# Small ribosomal subunit protein uS9 and a 66-residue minibinder

Our target was the eukaryotic small ribosomal subunit protein uS9, possibly one domain of it.

Target sequence: MPAKGPLQSVQVFGRKKTATAVAHCKRGNGLIKVKGRPLEMIKPRTLQYKLLEPVLLLGKERFAGVDIRVRVKGSGHVAQIYAIRQSISKALVAYYQKYVDEASKKQIKDILIQYDRTLLVADPRRCESKKFGGPGARARYQKSYR

Starting binder sequence: SREELWREQKERFRDMVEDHDLEVSEEELDQRIDRIMEGVPDDEEMYEIIAERMNEAIQEVYAEQQ

The two are predicted to dock like this:
Amino acid sequence: MPAKGPLQSVQVFGRKKTATAVAHCKRGNGLIKVKGRPLEMIKPRTLQYKLLEPVLLLGKERFAGVDIRVRVKGSGHVAQIYAIRQSISKALVAYYQKYVDEASKKQIKDILIQYDRTLLVADPRRCESKKFGGPGARARYQKSYR
Amino acid sequence: SREELWREQKERFRDMVEDHDLEVSEEELDQRIDRIMEGVPDDEEMYEIIAERMNEAIQEVYAEQQ
């Protein structure tokens, strides 16, 4: 029988520097793949635990009902790792918001933010890191349309 | 570039279509990506807008093929 209701699927983006990761989360059986490989196989291994943080923080149980597939492009391996971890975190939060319930989504979101806000939000870095360069020190003349 | 971004989003949408065992012609793919990319700003909201529109588009394809 065809399923009724919406397709239980979301697509989200994670970013770090010029690296962009796209996560597609759908109803599934707990599969998480990056570039077609399991998280445990992603290089560099010294940063593998960074990729595993969302899973370790939330527990495999919260991922058991979804399949998450991630593609990443841009920048170097370190930035890619951070983009990937953000995309996975955002995908699970978005999936729970749309297809599970708001209370579970809030619980997951709070856990992730308490550990590391950059799991869900682009690095907010002090957006005024140039505070004493004067107003407009480099403003707009670096507005390249390249 | 905007053209490169367009091609990347087409590839990603094709992957979603295949991942859900849906059928979309190349012409429909092009038309849907054109609509998704229409008016998308070139700033930090760009990817959020694209993601929302892609999620809506895949739902439409799914609904049409049920």

Everything that follows, structures and binding effects alike, was computed; nothing was measured at the bench.

## Helix 3, from its middle to its far end

The first step was Ala51Trp, in the middle of the binder's helix 3. Ala51 was a small side chain lying against the target's Phe13. Should the binder carry Ala51Trp, the prediction ran, its affinity for the target would fall. The incumbent therefore stayed as it was. The model found no placement for Trp51 that it could trust, so there were no new contacts to read. Tryptophan is far larger than alanine, and my inference is that the space beside Phe13 was too tight for it.

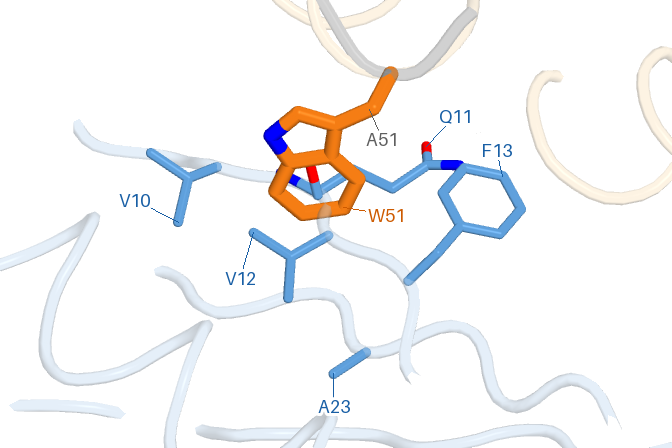
Ala51Trp laid onto the earlier design's pose, with the old side chain in gray, the new one in orange and the target's Val10, Gln11, Val12, Phe13 and Ala23 in blue. Throughout, dashed lines are the polar contacts of just the one model drawn; a bond that most other predictions lack is treated as absent in the text.

Next we moved toward the far end of the same helix, with Tyr62Arg. In the incumbent, Tyr62 rested its ring on the target's Pro6 and Leu7, a greasy little patch in a loop. Following Tyr62Arg, the binder was predicted to bind the target less tightly, and the mutation was dropped. Again, the new side chain had no reliable position. A likely reason is that a charged arginine is a poor replacement for an aromatic ring against proline and leucine.

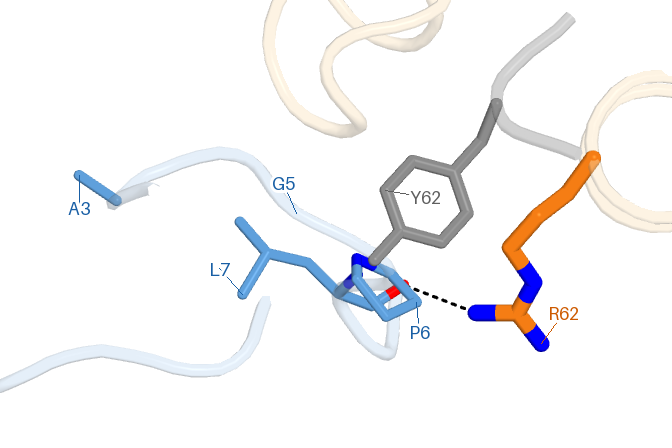
Tyr62Arg beside the target's Gly5, Pro6 and Leu7.

The third step stayed at that position but tried Tyr62Phe, which keeps the ring and removes only the hydroxyl. The starting contacts were the same: Tyr62 against the target's Pro6 and Leu7. The predicted interaction between the target and the Tyr62Phe variant was essentially unaffected, so the incumbent kept its tyrosine. Phe62 covered the same two residues. That suggests the aromatic ring does the work here and the hydroxyl adds little.

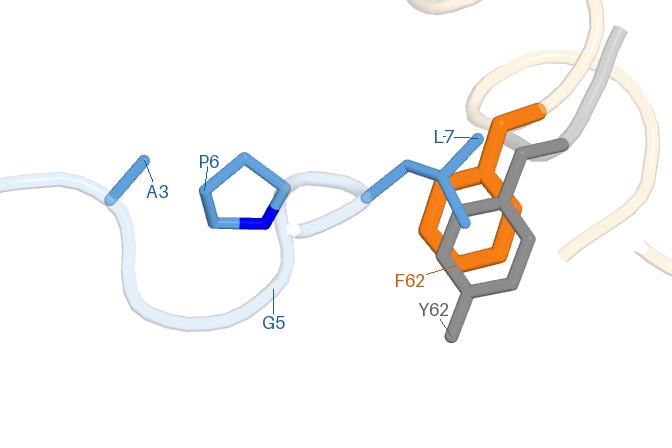
Tyr62Phe beside the target's Gly5, Pro6 and Leu7.

## Charged positions on helices 1 and 3

Now we crossed to helix 1 for Asp15His. Asp15 made a salt bridge with the target's Arg71, the sort of pairing one usually hesitates to disturb. The annotation for this step: Asp15His in the binder — predicted to strengthen binding to the target. The mutation was carried forward into a new incumbent. His15 hydrogen-bonded to Arg71 and also lay against it, while the binder's Asp19, one turn along, lost its packing and its salt bridge with the target's Lys26. Histidine's ring may suit Arg71 by offering surface as well as polarity, though the contacts show a loss alongside the gain and don't fully account for the result.

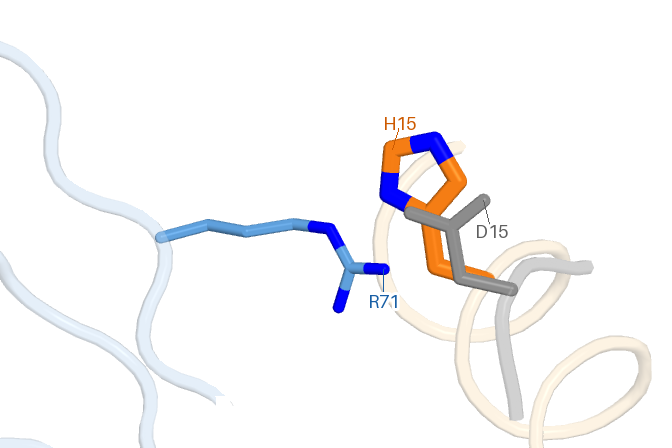
Asp15His beside the target's Arg71.

Back on helix 3, the next mutation was Glu48Phe. Glu48 held a salt bridge with Lys90, which sits in a helix of the target. The entry note for this one: the Glu48Phe variant was predicted to bind the target far less tightly than the incumbent. It was set aside, and Phe48 had no dependable pose. The plainest inference is charge: phenylalanine has none, so it cannot replace glutamate's pairing with a lysine.

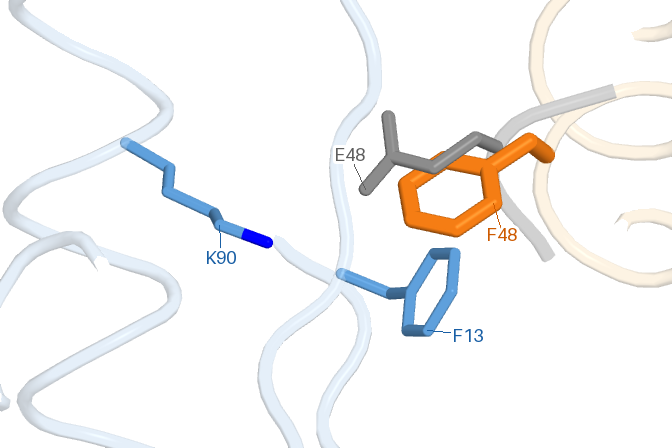
Glu48Phe beside the target's Phe13 and Lys90.

Then came His20Asp, on helix 1. His20 was a busy residue. It packed against the target's Leu7, His24 and Lys26, and it hydrogen-bonded to Ser9 and His24. Should the binder carry His20Asp, its predicted affinity for the target would fall a long way, so histidine stayed. The model could not place Asp20 with confidence. An acid close to a lysine is not an obviously bad idea, and the contacts offered no explanation for so large a drop.

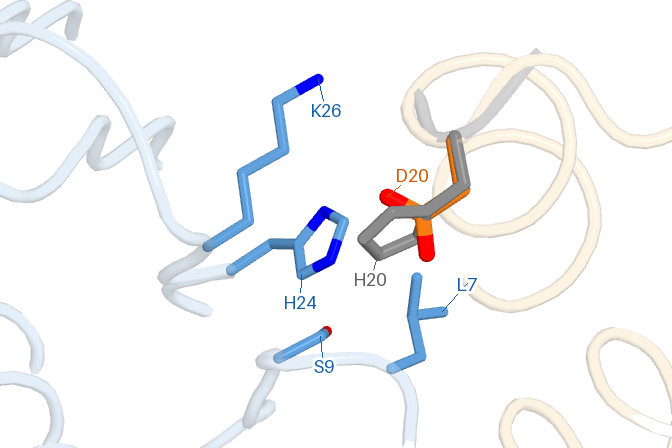
His20Asp laid onto the earlier design's pose, beside the target's Leu7, Ser9, His24 and Lys26.

## The start of helix 3 and the loop before it

The following step changed two residues of helix 3 together, Tyr47Arg and Asn55Thr. Tyr47 rested on the target's Phe13, Arg15 and Thr20. Asn55 packed against Val10 and Gln11, and its side chain hydrogen-bonded to the backbone of Gln11. Following this pair of mutations, the binder was predicted to bind the target much less tightly, and neither was kept. Neither new side chain settled into a clear position. Placing a positive arginine near the target's Arg15 could well be unfavorable, but the two changes were never separated, so the loss cannot be assigned to either one.

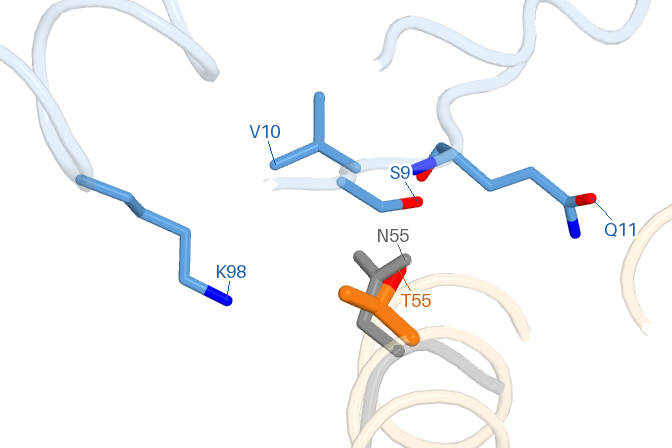
Asn55Thr laid onto the earlier design's pose, beside the target's Ser9, Val10, Gln11 and Lys98.

Another pair followed: Glu44Gln, in the loop leading into helix 3, with Glu48Phe. Glu44 had only a marginal contact with the target's Arg15, while Glu48 still held its salt bridge with Lys90. The predicted interaction between the target and this double variant suffered badly, and the incumbent stood. Neither replacement had a trustworthy pose. Glu48Phe had already brought a large predicted loss alone, so the lost charge at 48 may explain much of this one. What Glu44Gln contributed remained unknown.

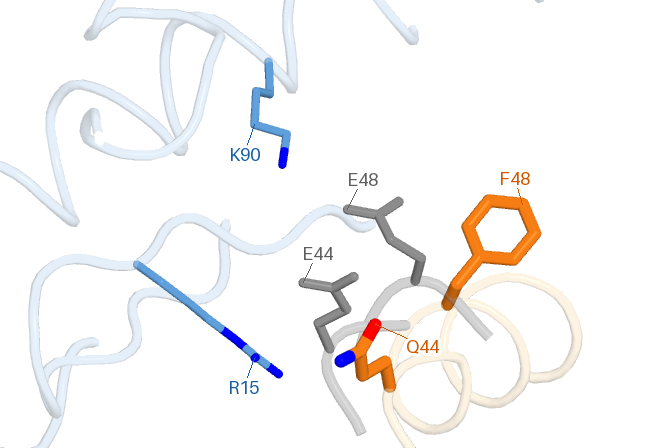
Glu44Gln and Glu48Phe beside the target's Arg15 and Lys90.

The loop position was then tested by itself, with Glu44Asp. This was a small change, one acid for a slightly shorter one, at a residue that only grazed the target's Arg15. The annotation: Glu44Asp in the binder — predicted to strengthen binding to the target. It became part of the incumbent. Oddly, Asp44 showed no lasting contact with the target at all. The negative charge was preserved, but that was true before the mutation as well, so the contacts leave the improvement unexplained.

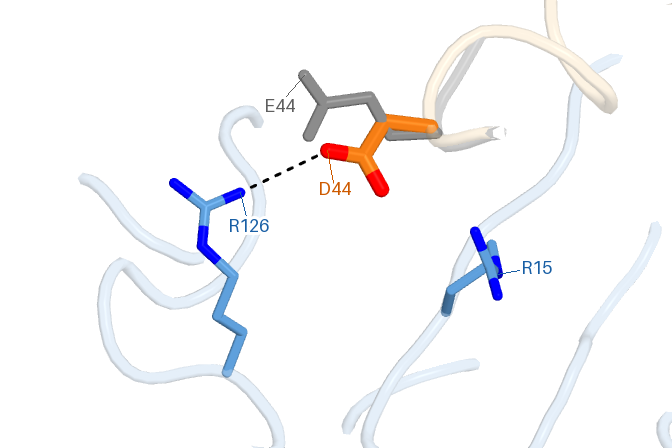
Glu44Asp beside the target's Arg15 and Arg126.

We returned to the middle of helix 3 with Ala51Ser, a far gentler change in size than tryptophan. Ala51 was still lying against the target's Phe13. The entry note: the Ala51Ser variant was predicted to bind the target far less tightly than the incumbent, and alanine remained. Ser51 made only fleeting contact with Gln11 and Phe13. Nearby, the binder's Tyr47 lost Thr20, Ile50 lost Phe13 and Asn55 lost Val10, while Arg12 gained packing and a hydrogen bond with Gln11. Serine's polar hydroxyl may sit poorly against an aromatic ring.

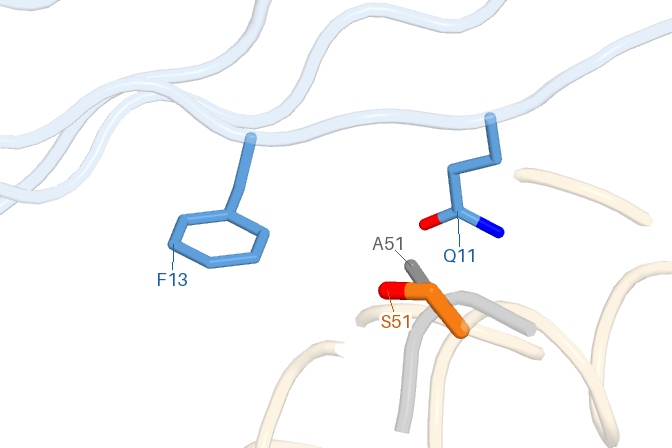
Ala51Ser beside the target's Gln11 and Phe13.

Then it was back to the loop for Asp44Pro. Remember that Asp44, now in the incumbent, had no steady contact to lose. Should the binder carry Asp44Pro, its affinity for the target was nonetheless expected to fall sharply, and aspartate was retained. Pro44 brushed the target's Arg15, and the binder's Ile50 lost its packing against Phe13. One possible reason is that proline removed a negative charge from the neighborhood of a basic residue.

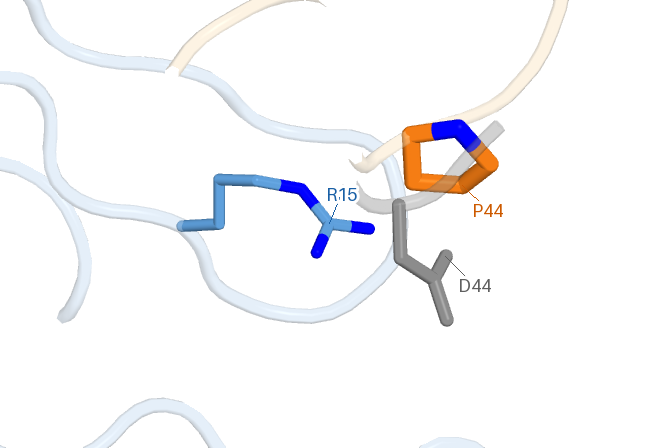
Asp44Pro, with the old binder laid onto the new pose, beside the target's Arg15.

## Helix 1 against the target's strands

On helix 1, the next mutation was Asp19Asn. By this stage Asp19 had a salt bridge with the target's Arg71, packed against His24 and hydrogen-bonded to it, and made a further hydrogen bond to Lys26 through its own backbone. Following Asp19Asn, the binder was predicted to bind the target far less tightly, so the aspartate stayed. Asn19 had no well-defined pose. Asparagine is close to aspartate in size but carries no charge, which points to the lost salt bridge as the likely cause.

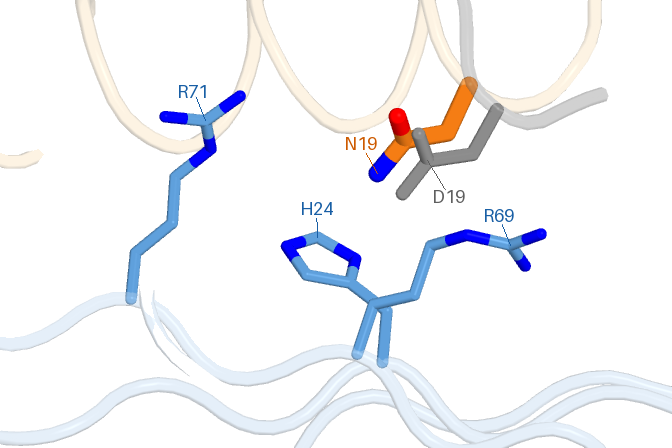
Asp19Asn beside the target's His24, Arg69 and Arg71.

One position along, we tried His20Phe. His20 still packed against the target's Leu7, His24 and Lys26 and hydrogen-bonded to Ser9 and His24. The predicted interaction between the target and the His20Phe variant suffered heavily, and histidine was kept. Phe20 could not be placed reliably. Phenylalanine retains an aromatic ring but cannot make side-chain hydrogen bonds, so the polar contacts to Ser9 and His24 are the probable loss.

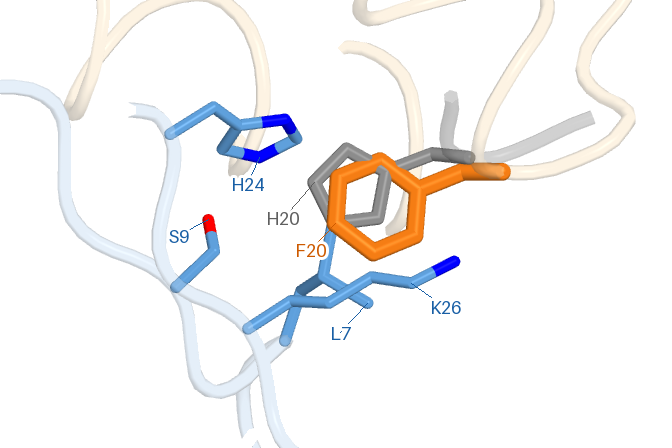
His20Phe beside the target's Leu7, Ser9, His24 and Lys26.

The step after that combined two helix 1 mutations, Arg12Asn and His20Asp. Arg12 lay against the target's Phe13 and Val22, and His20 had the contacts just described. The annotation: Arg12Asn with His20Asp in the binder — predicted to strengthen binding to the target. Both were carried forward. Asn12 kept Val22 but not Phe13. Asp20 kept its hydrogen bonds to Ser9 and His24 and its packing on Leu7, while Asp19 lost its hydrogen bond to His24. Asp20's surviving polar contacts may have helped. Yet His20Asp alone had fared far worse in an earlier incumbent, before Glu44Asp, and Arg12Asn was not tested alone, so the credit belongs to the combination.

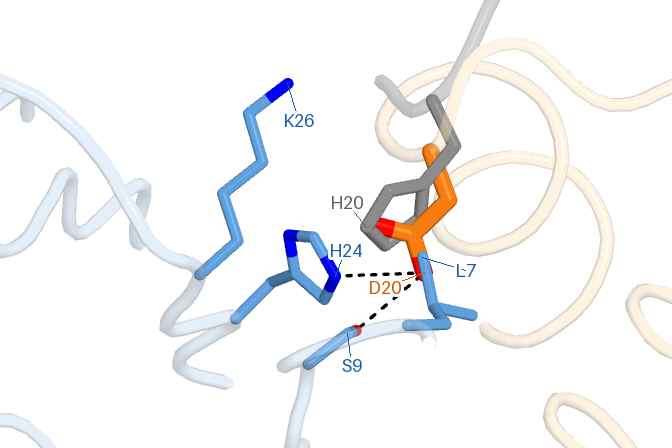
His20Asp, from the step that also carried Arg12Asn, beside the target's Leu7, Ser9, His24 and Lys26.

## The loop after helix 1, and helix 2

Val24Ala came next, in the loop beyond helix 1. Val24 had no steady contact with the target. The entry note: the Val24Ala variant was predicted to bind the target about as tightly as the incumbent, which kept its valine. Ala24 made no steady contact either. Trimming a side chain that doesn't touch the target would be expected to matter little.

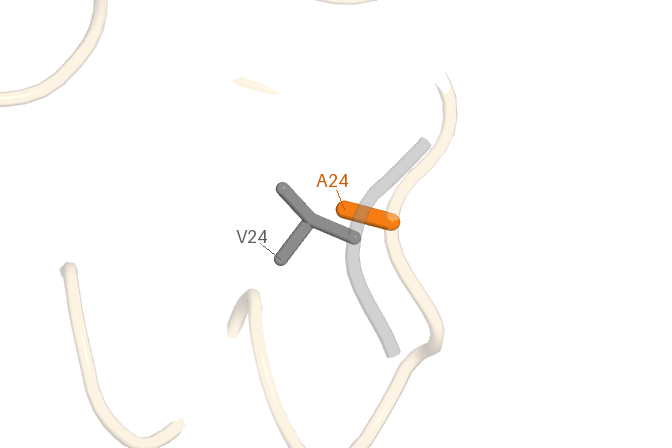
Val24Ala, with no target residue close enough to be drawn.

Then came Arg32Ser, on helix 2. Arg32, too, had no steady contact with the target. Should the binder carry Arg32Ser, its predicted affinity for the target would hold steady, and arginine stayed. Ser32 was equally remote from the interface. Removing a positive charge here probably had little effect because the target was not close enough to feel it strongly.

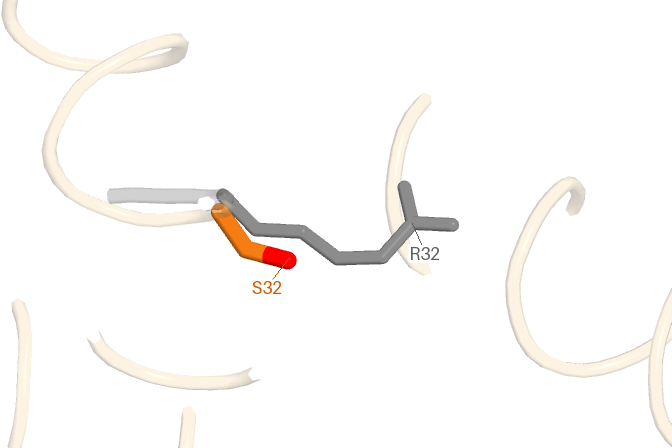
Arg32Ser, with no target residue close enough to be drawn.

## The whole interface, and what uS9 wants from a binder

The best design was the one carrying Asp15His, Glu44Asp, Arg12Asn and His20Asp together, and it was predicted to bind far better than the starting binder.

Final binder sequence: SREELWREQKENFRHMVEDDDLEVSEEELDQRIDRIMEGVPDDDEMYEIIAERMNEAIQEVYAEQQ

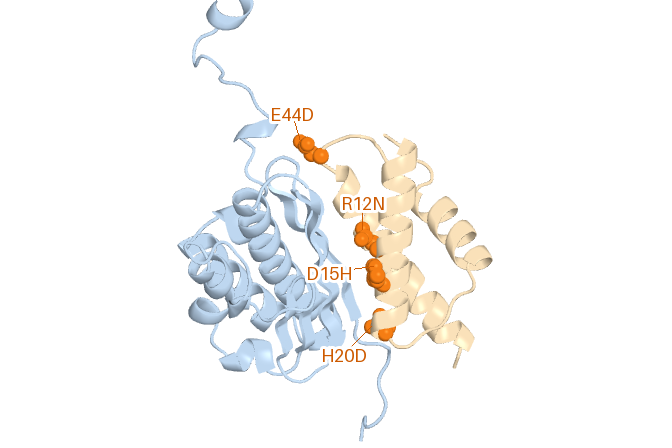
The whole final complex, with the target in pale blue, the binder in pale orange and the side chains that differ from the start as orange spheres.

The predictions favored two binder helices doing different jobs. On helix 3, they favored an aromatic residue at 62 against the target's Pro6 and Leu7, with or without a hydroxyl, and not arginine. They favored alanine at 51, beside Phe13, over both bulky tryptophan and polar serine. At 48 they favored an acid facing Lys90 over phenylalanine. Tyr47 and Asn55 also held good contacts in the final model, but they were changed only together, so their separate worth is unknown.

On helix 1, the predictions favored a full negative charge at 19, near Arg71, and histidine over aspartate at 15. Position 20 needs more caution. Phenylalanine was strongly disfavored, while aspartate was favored only alongside Asn12, in a binder that already had Asp44. In the loop, aspartate at 44 was preferred to glutamate and to proline, for reasons the contacts do not show. Positions 24 and 32 tolerated the single changes tried.

For a new binder to this surface, then, the predictions favor acids placed to meet the target's lysines and arginines, an aromatic ring over Pro6 and Leu7, and a small nonpolar residue where the helix runs close to Phe13. They advise against giving up a charge that is already paired, and against assuming that a mutation which fails alone will also fail in company.